The surface addressed here sets a mixed problem. An exposed phenylalanine and a few other greasy side chains sit among arginines, an aspartate and open backbone groups. A binder has to cover the greasy parts while giving the charged and polar parts suitable partners. The target is a class II aldolase/adducin N-terminal domain-containing protein from unclassified Betaproteobacteria, and the sequence shown may be one domain of it. The binder is a minibinder of 81 residues. Structures and binding outcomes alike are computed, not measured, and may be mistaken.

Target sequence: MRFKKERKSIVKTMRKLNDLKLNKGSSGNISLRISLNEFLITSSGVSADLIQEENIVEMNLDGTFDSLEKPSSEWQIHRNLYRSRFDVNAIVHTHSVNAATLSCLRKHLPAFHYMVAVAGGRDIRCCDYELFGSSRLAEKVESAMLNRWACLVANHGLVSCGESLDFATYLAEEVESLCGQYLQALTIGGVHLLNDNQMDEVIEKFRSYGFNKKAKINEQNTSF

Starting binder sequence: MKRVYVRLSPKQRRLARRLAEEFGLEMSPDGKTVSFDLEDAEEDAFEFLKAMLKNRKARGVTLEEFNAIYRRFRETIARAR

The predicted pose of the binder on its target:
């Protein structure tokens, strides 16, 4: 079995996301880049608590795979990001409750909290609705992820990415928490936004404080 | 054996010149293009691009500029096959 270490890390992460209640059933998917033109992705239809190394599919960016297992129905989301961004080595997609709820409002996540900047910018975009598993959906996600590590997908969920699976997973968890905080603030009375200068100071401070040292392979001009 | 030729943007040429030979790529005499054998393209390009990404910020190459060269590598390799 090829890429045994990488397959184990995907399986472990799928189970972690399930334990954290960031996924339910077989709805989430995870991938890792393994070469210039290939990535590993979770198969369709296998729940997180049952997934095994054999349920991980080796895919080419051209969409071909040599496995009896079918890749996730959302494989094109992962493929498009790997195809356009070499700084992306891991992708996590979830239907976690708060992110999915905000996505049903079709709202971006604004600068209501300084931690929004961990996703690489001043906000986290929500891309337009498209049919799950479609090439049009993957194109919308790709656009929403420009200069970002995370986006919401309208009426659907969350996509996070990073140079490592640990960071993409951390970010999925952090964005889910931020979405919950934002929704609660709106329920209570709304929010006060940080302005662009304030958010730029946060981005610079994350870079200088040492956040960039922990995420050195995810370094960007405008973020850590 | 086919050779792959990838044109670089001006900002990327200085960084590529420093790194290309380290990873088995050749710079053209005018310094505008890197080339390598198609047979080895995926591994050589992958390692070269990792080094370019790691070193881009110190050389004033934005992430957008870097990813443009990455996509050009991928597209050029695909066409050569």
């Amino acid at each position: 079995m090829r890429f045994k270490k990488e397959r184990k890390s995907i399986v472990k992460t799928m189970r972690k996301l399930n334990d954290l209640k960031l996924n339910k059933g077989s709805s989430g998917n995870i991938s890792l880049r393994i070469s210039l033109n290939e990535f590993l992705i979770t198969s369709s239809g296998v729940s997180a608590d049952l997934i095994q190394e054999e349920n991980i599919v080796e895919m080419n960016l051209d969409g071909t795979f040599d496995s009896l297992e079918k890749p996730s129905s959302e494989w094109q989301i992962h493929r498009n990001l790997y195809r356009s961004r070499f700084d992306v080595n891991a992708i996590v997609h979830t239907h976690s409750v708060n992110a999915a709820t905000l996505s049903c409002l079709r709202k971006h996540l604004p600068a209501f909290h300084y931690m929004v900047a961990v996703a690489g910018g001043r906000d986290i975009r929500c891309c337009d609705y498209e049919l799950f598993g479609s090439s049009r959906l993957a194109e919308k996600v790709e656009s929403a992820m420009l200069n970002r590590w995370a986006c919401l997908v309208a009426n659907h969920g969350l996509v996070s990415c990073g140079e490592s699976l640990d960071f993409a997973t951390y970010l999925a968890e952090e964005v889910e928490s931020l979405c919950g905080q934002y929704l609660q603030a709106l329920t209570i009375g709304g929010v006060h936004l940080l302005n662009d200068n304030q958010m730029d100071e946060v981005i610079e401070k994350f870079r200088s404080y040492g956040f960039n040292k922990k995420a050195k392979i995810n370094e960007q001009n405008t973020s850590f | 054996m086919k050779r792959v030729y990838v044109r670089l943007s001006p900002k990327q040429r200085r960084l590529a010149r420093r790194l290309a030979e380290e990873f088995g790529l050749e710079m053209s005499p005018d310094g505008k293009t890197v080339s390598f054998d198609l047979e080895d393209a995926e591994e050589d390009a992958f390692e070269f691009l990792k080094a370019m990404l790691k070193n881009r910020k110190a050389r004033g190459v934005t992430l957008e500029e870097f990813n443009a060269i990455y996509r050009r590598f991928r597209e050029t390799i695909a066409r050569a096959r």

On the target, the site runs from strand residues Arg33, Ile34 and Ser35 into loop residues Leu36 and Asn37, with Leu61 nearby. It continues through Tyr82, Arg83 and Ser84 at a helix end to loop residues Arg85, Phe86 and Asp87.

The binder meets it with two helices. From helix 2, Phe46 packs on Arg33, Ser35, Leu36 and Phe86, while Leu49, Lys50 and Leu53 gather around Phe86. Glu42 packs on Leu36 and hydrogen-bonds to Asn37. From helix 3, Leu63 packs on Asp87, Phe66 covers Phe86, and Asn67, Tyr70, Arg71 and Arg74 combine packing with hydrogen bonds. Each trial below edits the working design, meaning the best design so far.

## Trial 1: binder positions 57 and 64

The edits are glutamate in place of Lys57, on helix 2, and tyrosine in place of Glu64, on helix 3. Together they are predicted to impair binding severely, so the starting binder remains the working design. Lys57 sits loosely near target Arg207, and its replacement has no lasting contact. Tyr64 does pack on target Asn147, where Glu64 had only a marginal contact. These contacts don't explain so large a loss, and the pair can't be separated.

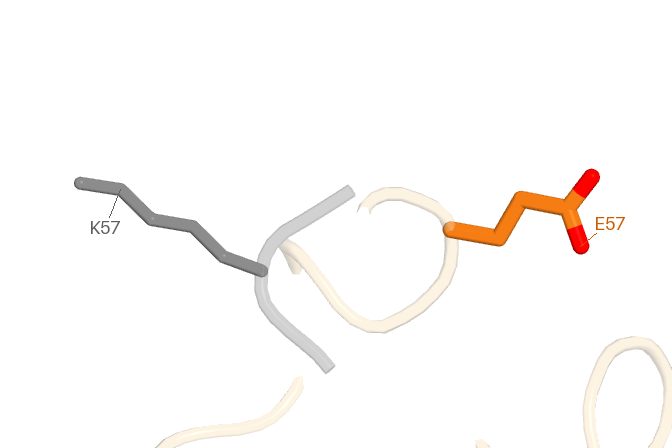
Glutamate (orange) in place of Lys57 (gray), with no target residue (blue) close enough to be drawn. Throughout, dashed lines are the polar contacts of just the one model drawn; the text counts only contacts that most of the models share.

## Trial 2: binder positions 32 and 34

Alanine goes in place of Lys32, in a loop, and isoleucine in place of Val34, in strand 2. The pair is a better predicted binder and becomes the working design. Neither position touches the target before or after. Elsewhere, binder Arg74 loses its hydrogen bond to target Asn37 and comes close to Arg83, which carries the same charge. That shift would not suggest a gain, so the contacts leave the result unexplained.

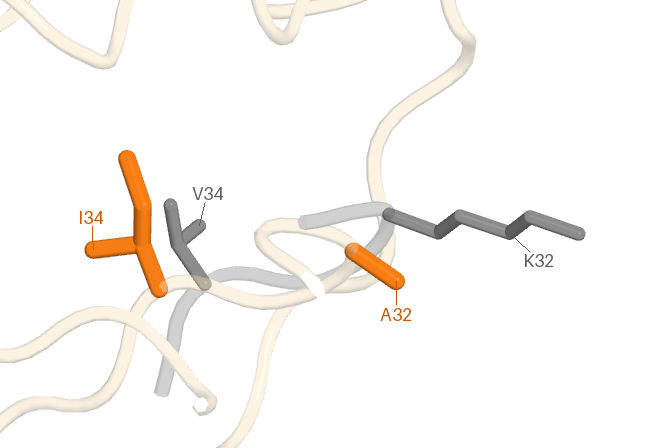
Alanine in place of Lys32 and isoleucine in place of Val34, with no target residue close enough to be drawn.

## Trial 3: binder positions 49 and 70

Here tyrosine stands in place of Leu49, on helix 2, and phenylalanine in place of Tyr70, on helix 3. The calculation strongly disfavors the pair, and the working design stays. Leu49 packs on target Phe86. Tyr70 packs along Leu36 and Arg83 to Phe86, and hydrogen-bonds to Arg33 and to the backbone of Tyr82. The model can't place either new side chain with confidence, so this trial doesn't show which edit matters.

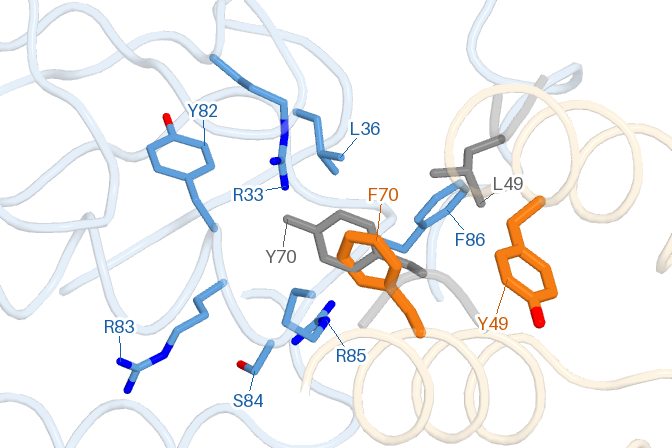
Tyrosine in place of Leu49 and phenylalanine in place of Tyr70, near target residues Arg33, Leu36, Tyr82, Arg83, Ser84, Arg85 and Phe86.

## Trial 4: binder position 49

This trial makes one edit, tyrosine in place of Leu49. It is a much poorer predicted binder, and the working design is unchanged. The leucine packs on target Phe86, whereas the position of the tyrosine is uncertain. A likely reason is size: the larger, more polar side chain may not fit where leucine does. This edit alone is enough for a large predicted loss, which casts the previous trial in a clearer light.

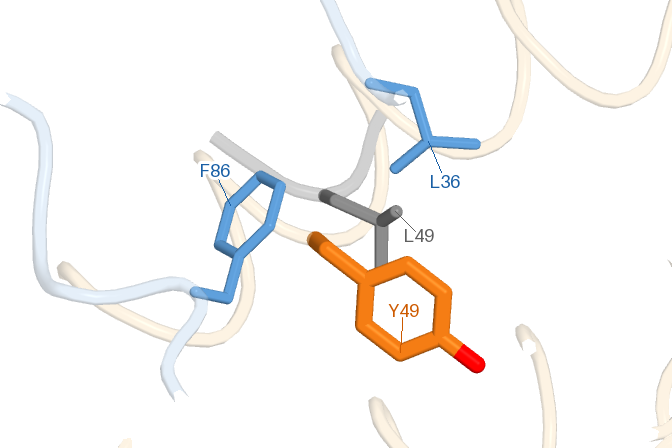
Tyrosine in place of Leu49, near target residues Leu36 and Phe86.

## Trial 5: binder position 71

Asparagine is put in place of Arg71, on helix 3. The modelled interaction gets much weaker, and the edit is not carried forward. Arg71 packs on target Ser84 and hydrogen-bonds to its backbone. Asparagine, shorter and uncharged, makes only slight contact with Arg83 and Ser84, probably because it lacks the reach. Its neighbors suffer too: Asn67 loses its hydrogen bond to Asp87, and Tyr70 no longer packs on Ser84.

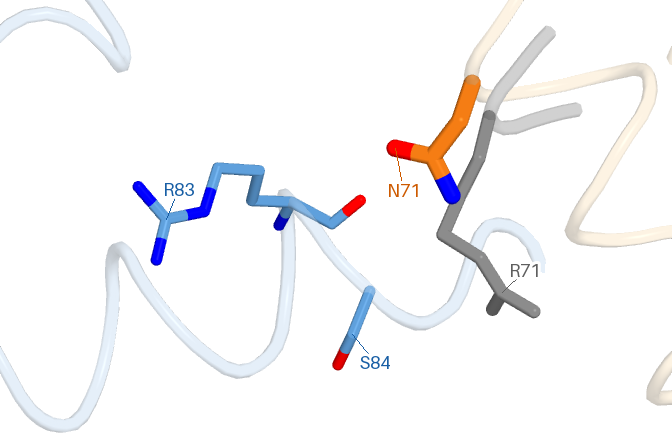
Asparagine in place of Arg71, near target residues Arg83 and Ser84.

## Trial 6: binder positions 71 and 74

Two helix 3 arginines are edited, with aspartate in place of Arg71 and lysine in place of Arg74. The double edit is predicted to weaken binding greatly, so the working design stands. There, Arg71 holds Ser84 as before, and Arg74 packs on target Asn37 and Arg83 despite the like charge of the latter. Neither replacement has a dependable modelled position. Aspartate reverses the charge at 71 and is shorter, which may contribute, but the share due to lysine is unknown.

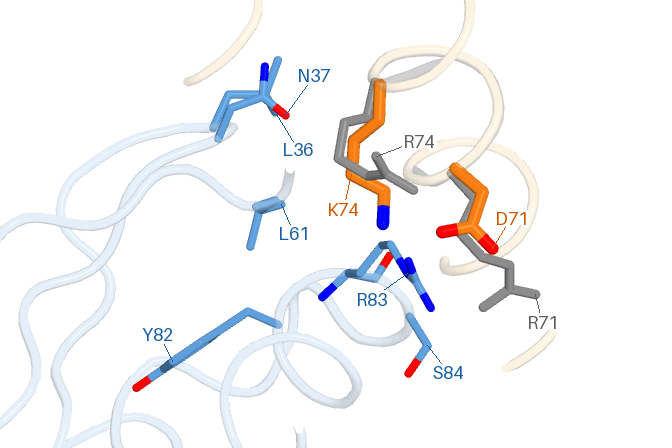
Aspartate in place of Arg71 and lysine in place of Arg74, laid onto the earlier design's pose, near target residues Leu36, Asn37, Leu61, Tyr82, Arg83 and Ser84.

## Trial 7: binder position 66

Tyrosine replaces Phe66, on helix 3, which adds one hydroxyl group to the ring. Binding is predicted to be far weaker, and Phe66 is kept. Both rings pack on target Phe86, so the direct contact survives. Nearby, binder Leu53 loses its packing on Phe86, while Tyr70 gains packing on Tyr82. The added polar group may be unwelcome in this greasy patch.

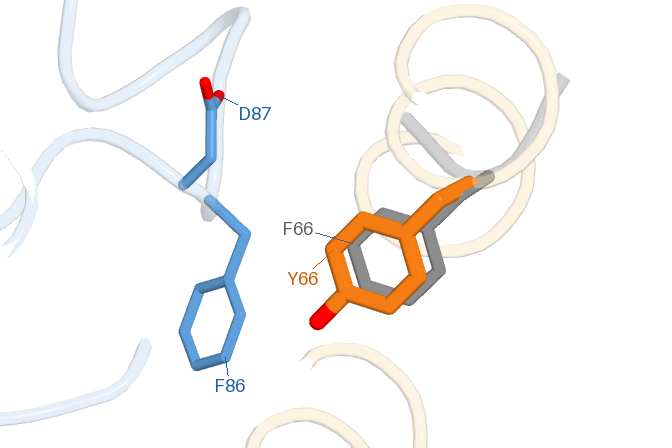
Tyrosine in place of Phe66, near target residues Phe86 and Asp87.

## Trial 8: binder position 70

The edit is arginine in place of Tyr70. It is strongly disfavored by the calculation, leaving the working design as it was. Tyr70 has the widest set of contacts on helix 3, reaching from Arg33 and Leu36 to Phe86. The model finds no reliable place for the arginine. Charge offers a plausible reason, since target Arg33, Arg83 and Arg85 all lie around this position and would repel another positive group.

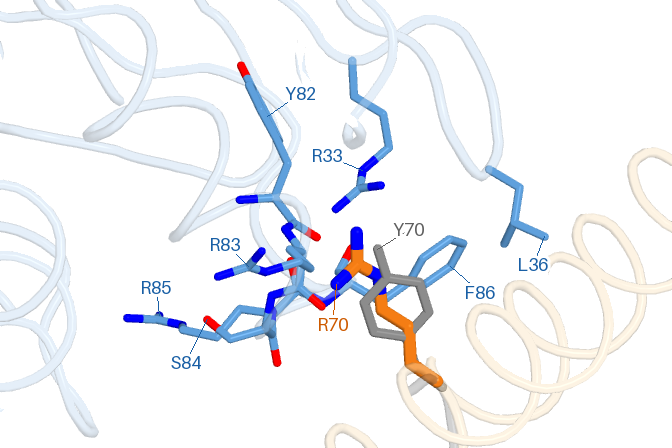
Arginine in place of Tyr70, laid onto the earlier design's pose, near target residues Arg33, Leu36, Tyr82, Arg83, Ser84, Arg85 and Phe86.

## Trial 9: binder position 70

Phenylalanine now takes the place of Tyr70 on its own. Predicted binding is essentially level with that of the working design, which is retained. The hydrogen bonds to Arg33 and to the backbone of Tyr82 disappear, but packing on Leu36, Arg83, Ser84, Arg85 and Phe86 all remains. The aromatic ring therefore seems to matter more here than the hydroxyl group.

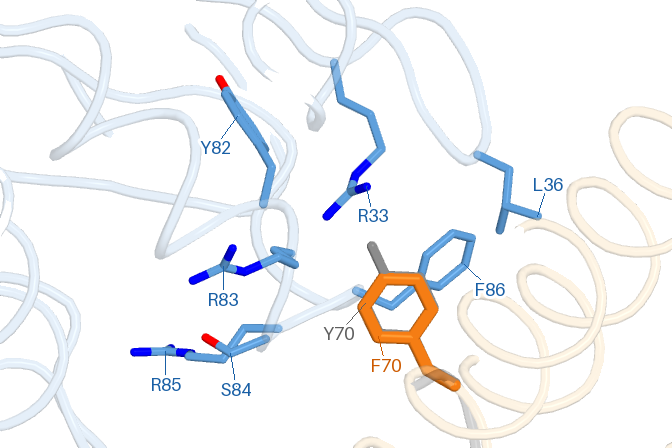
Phenylalanine in place of Tyr70, near target residues Arg33, Leu36, Tyr82, Arg83, Ser84, Arg85 and Phe86.

## Trial 10: binder position 69

Glutamine goes in place of Ile69, on helix 3. This edit is predicted to improve binding, and it joins the working design. Neither side chain has a steady contact with the target. What changes is nearby Arg74, which now also packs on target Leu36 and Leu61. That added packing may be part of the gain, though the contacts don't show how position 69 brings it about.

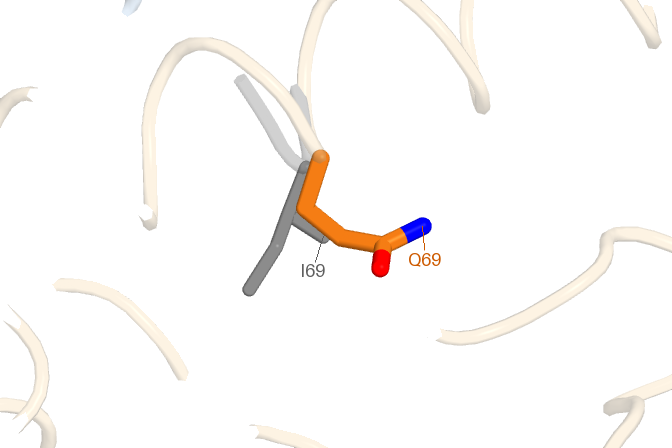
Glutamine in place of Ile69, with no target residue close enough to be drawn.

## Trial 11: binder position 59

Histidine is placed where Arg59 was, on helix 2. The calculation favors the edit, which is carried forward. Position 59 has no steady contact with the target in either version, and no other contact is seen to change. The interface gives no reason for the improvement.

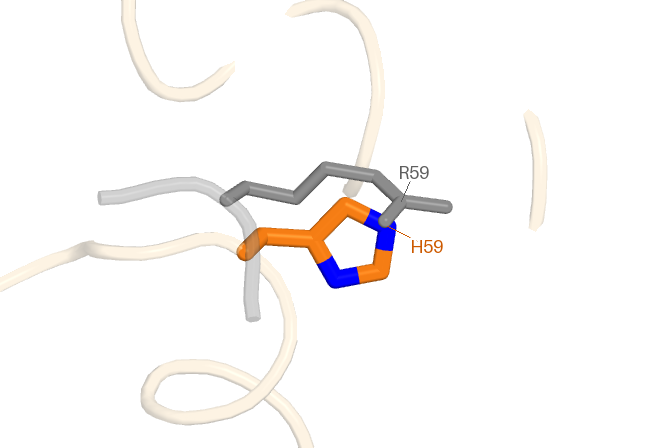
Histidine in place of Arg59, with no target residue close enough to be drawn.

## Trial 12: binder positions 49 and 53

Two helix 2 leucines become aromatic, with tyrosine in place of Leu49 and phenylalanine in place of Leu53. The result is a much poorer predicted binder, and both leucines stay. Tyr49 packs on target Phe86 this time, and Phe53 keeps the packing of Leu53 on Phe86 and Asp87. However, binder Phe46 loses Ile34 and Tyr70 loses Leu36, so the bulkier pair may disturb its neighbors. Tyrosine at 49 was costly alone; the effect of Phe53 remains open.

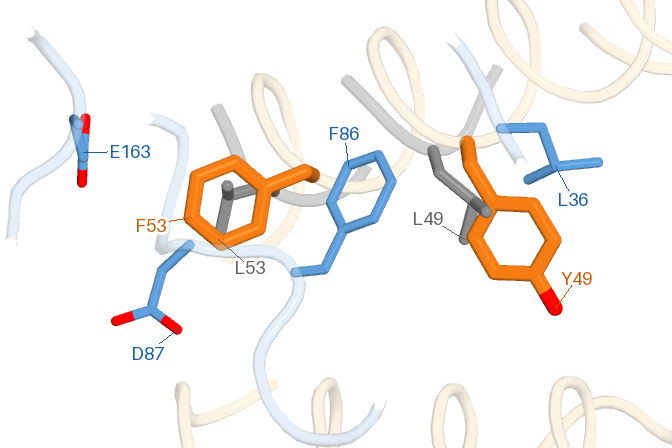
Tyrosine in place of Leu49 and phenylalanine in place of Leu53, near target residues Leu36, Phe86, Asp87 and Glu163.

## Trial 13: binder positions 53 and 71

This pair puts glutamate in place of Leu53 and histidine in place of Arg71. Predicted binding falls sharply, and the working design carries on. Glu53 still packs on target Phe86 but loses Asp87 and lies close to Glu163, a like charge that probably repels it. His71 gives up the hold on Ser84 and has just a faint contact with Arg83. Both changes look unfavorable, but their shares can't be told apart.

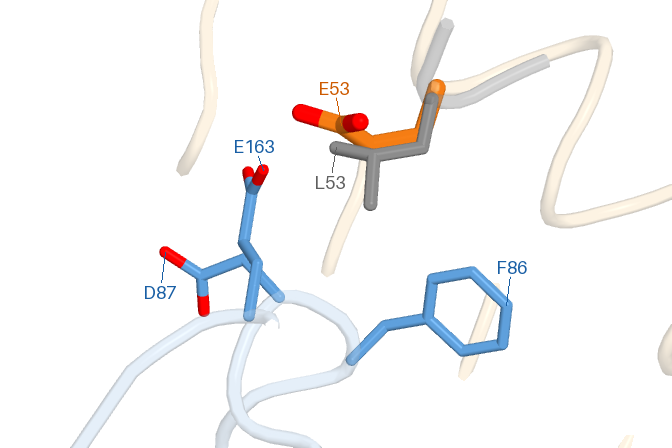
Glutamate in place of Leu53, near target residues Phe86, Asp87 and Glu163.

## Trial 14: binder positions 53 and 66

Valine replaces Leu53 and lysine replaces Phe66. The pair is predicted to impair binding by a wide margin, and neither edit is kept. Val53 and Lys66 still pack on target Phe86, but Val53 no longer reaches Asp87. Around them, Leu49 and Lys50 both lose Phe86. Swapping an aromatic ring for a charged chain beside Phe86 is a likely weakness, although the smaller valine may also contribute.

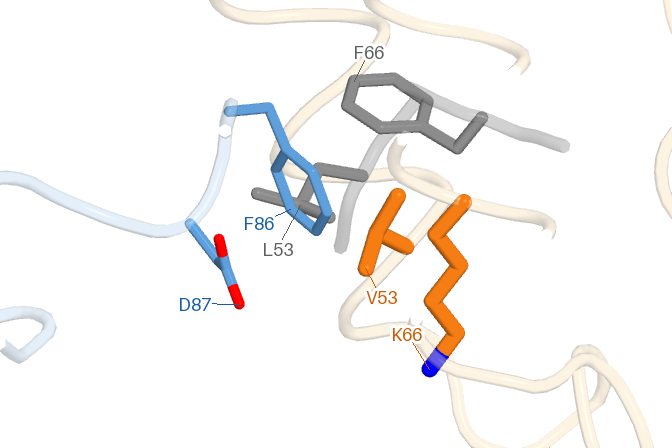
Valine in place of Leu53 and lysine in place of Phe66, near target residues Phe86 and Asp87.

## Trial 15: binder positions 49 and 74

The edits are valine in place of Leu49 and phenylalanine in place of Arg74. Taken together, they make the modelled interaction much weaker, so the working design is left alone. Val49 still packs on target Phe86. In the working design Arg74 packs on Leu36, Leu61 and Arg83 and hydrogen-bonds to Asn37; Phe74 packs on Asn37, Leu61 and Arg83 but can't replace that side-chain hydrogen bond. Its loss may matter, but valine could share the blame.

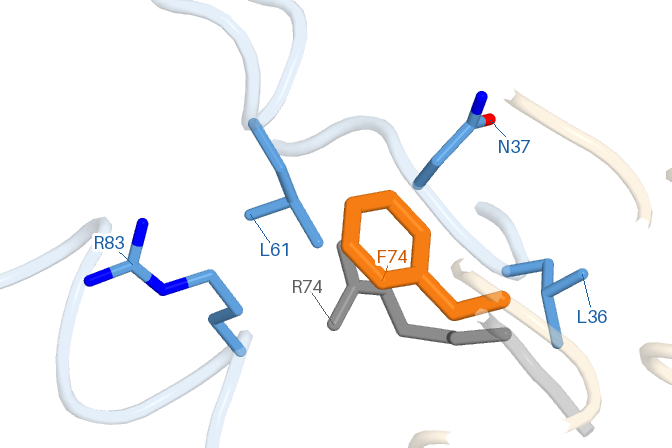
Phenylalanine in place of Arg74, near target residues Leu36, Asn37, Leu61 and Arg83.

## Trial 16: binder position 46

Tyrosine is tried in place of Phe46, on helix 2. Predicted binding is nearly unchanged, and the working design keeps its phenylalanine. Both rings pack on target Arg33, Ile34, Ser35, Leu36 and Phe86. The shared aromatic ring probably accounts for the similar result, with the extra hydroxyl group bringing no new contact.

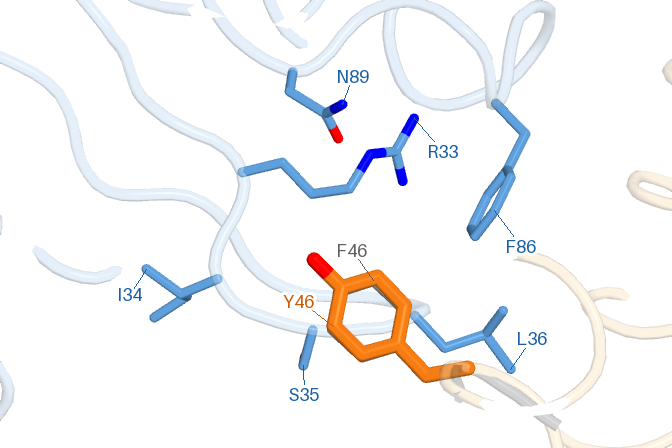
Tyrosine in place of Phe46, near target residues Arg33, Ile34, Ser35, Leu36, Phe86 and Asn89.

## Trial 17: binder positions 45 and 67

Valine stands in place of Ala45, on helix 2, and aspartate in place of Asn67, on helix 3. The calculation rates this pair far below the working design, which remains in place. Asn67 packs on target Arg85 and hydrogen-bonds to Asp87 and to the backbone of Phe86. Asp67 keeps none of this, and the binder settles in a different pose. Repulsion between Asp67 and target Asp87 could be a cause, but the bulkier Val45 may also play a part.

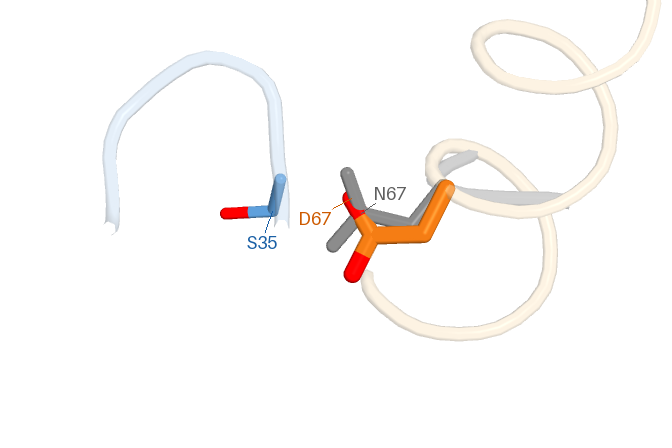
Aspartate in place of Asn67, with the old binder laid onto the new pose, near target residue Ser35.

## Trial 18: binder positions 63 and 70

Proline goes in place of Leu63, on helix 3, along with phenylalanine in place of Tyr70. The pair is a plainly poorer predicted binder, and it is not adopted. Leu63 packs on target Asp87, a contact that proline loses. Phe70 keeps the ring packing but not the two hydrogen bonds, as it did alone, when it made little difference. Suspicion therefore falls on proline, which tends to disrupt helices.

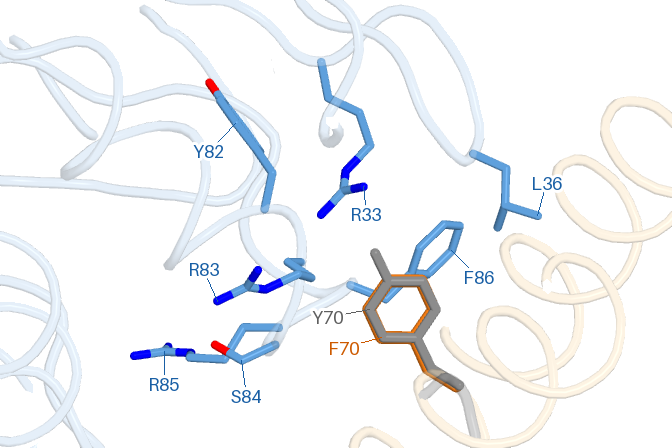
Phenylalanine in place of Tyr70, near target residues Arg33, Leu36, Tyr82, Arg83, Ser84, Arg85 and Phe86.

## The best design

The best design overall is the working design that came out of trial 11. It differs from the starting binder by alanine in place of Lys32, isoleucine in place of Val34, histidine in place of Arg59 and glutamine in place of Ile69. It is a far better predicted binder than the start.

Final binder sequence: MKRVYVRLSPKQRRLARRLAEEFGLEMSPDGATISFDLEDAEEDAFEFLKAMLKNRKAHGVTLEEFNAQYRRFRETIARAR

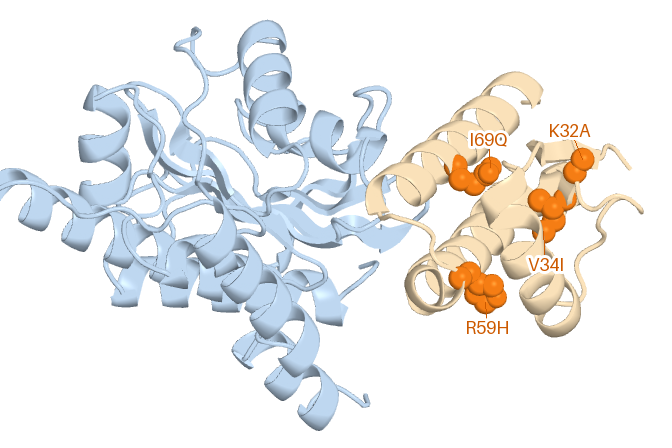
The whole final complex, with the target in pale blue, the binder in pale orange and the side chains that differ from the start as orange spheres.

## What this target wants from a binder

The predictions favor a greasy cluster around target Phe86. Binder position 49 suits leucine, and tyrosine there is costly even alone. Position 66 suits phenylalanine, with even tyrosine much poorer. Leucine also looks best at 53, but every alternative there was tried alongside another edit, so that lesson is less certain. At 46 and 70 the need is for an aromatic ring: phenylalanine and tyrosine are about equal at each, while arginine at 70, among the target's own arginines, is strongly disfavored.

The polar edge asks for more specific partners. Arginine at 71 holds the backbone of target Ser84, and shortening it to asparagine is costly. Arginine at 74, which reaches Asn37, Leu36 and Leu61, and asparagine at 67, which serves Asp87 and the backbone of Phe86, also appear worth keeping, though their replacements were tested only in pairs. Glu42 and Lys50 make contacts too, but were never varied.

What to avoid, on these predictions, is added polarity or bulk against Phe86, negative charge near Asp87 or Glu163, more positive charge at position 70, and probably proline within helix 3. Finally, every predicted gain came from positions without steady target contact: 59 and 69 singly, 32 and 34 as a pair. Once the contact residues suit the site, the predictions favor keeping them and looking for improvement in the rest of the binder, even where the contacts can't say why it helps.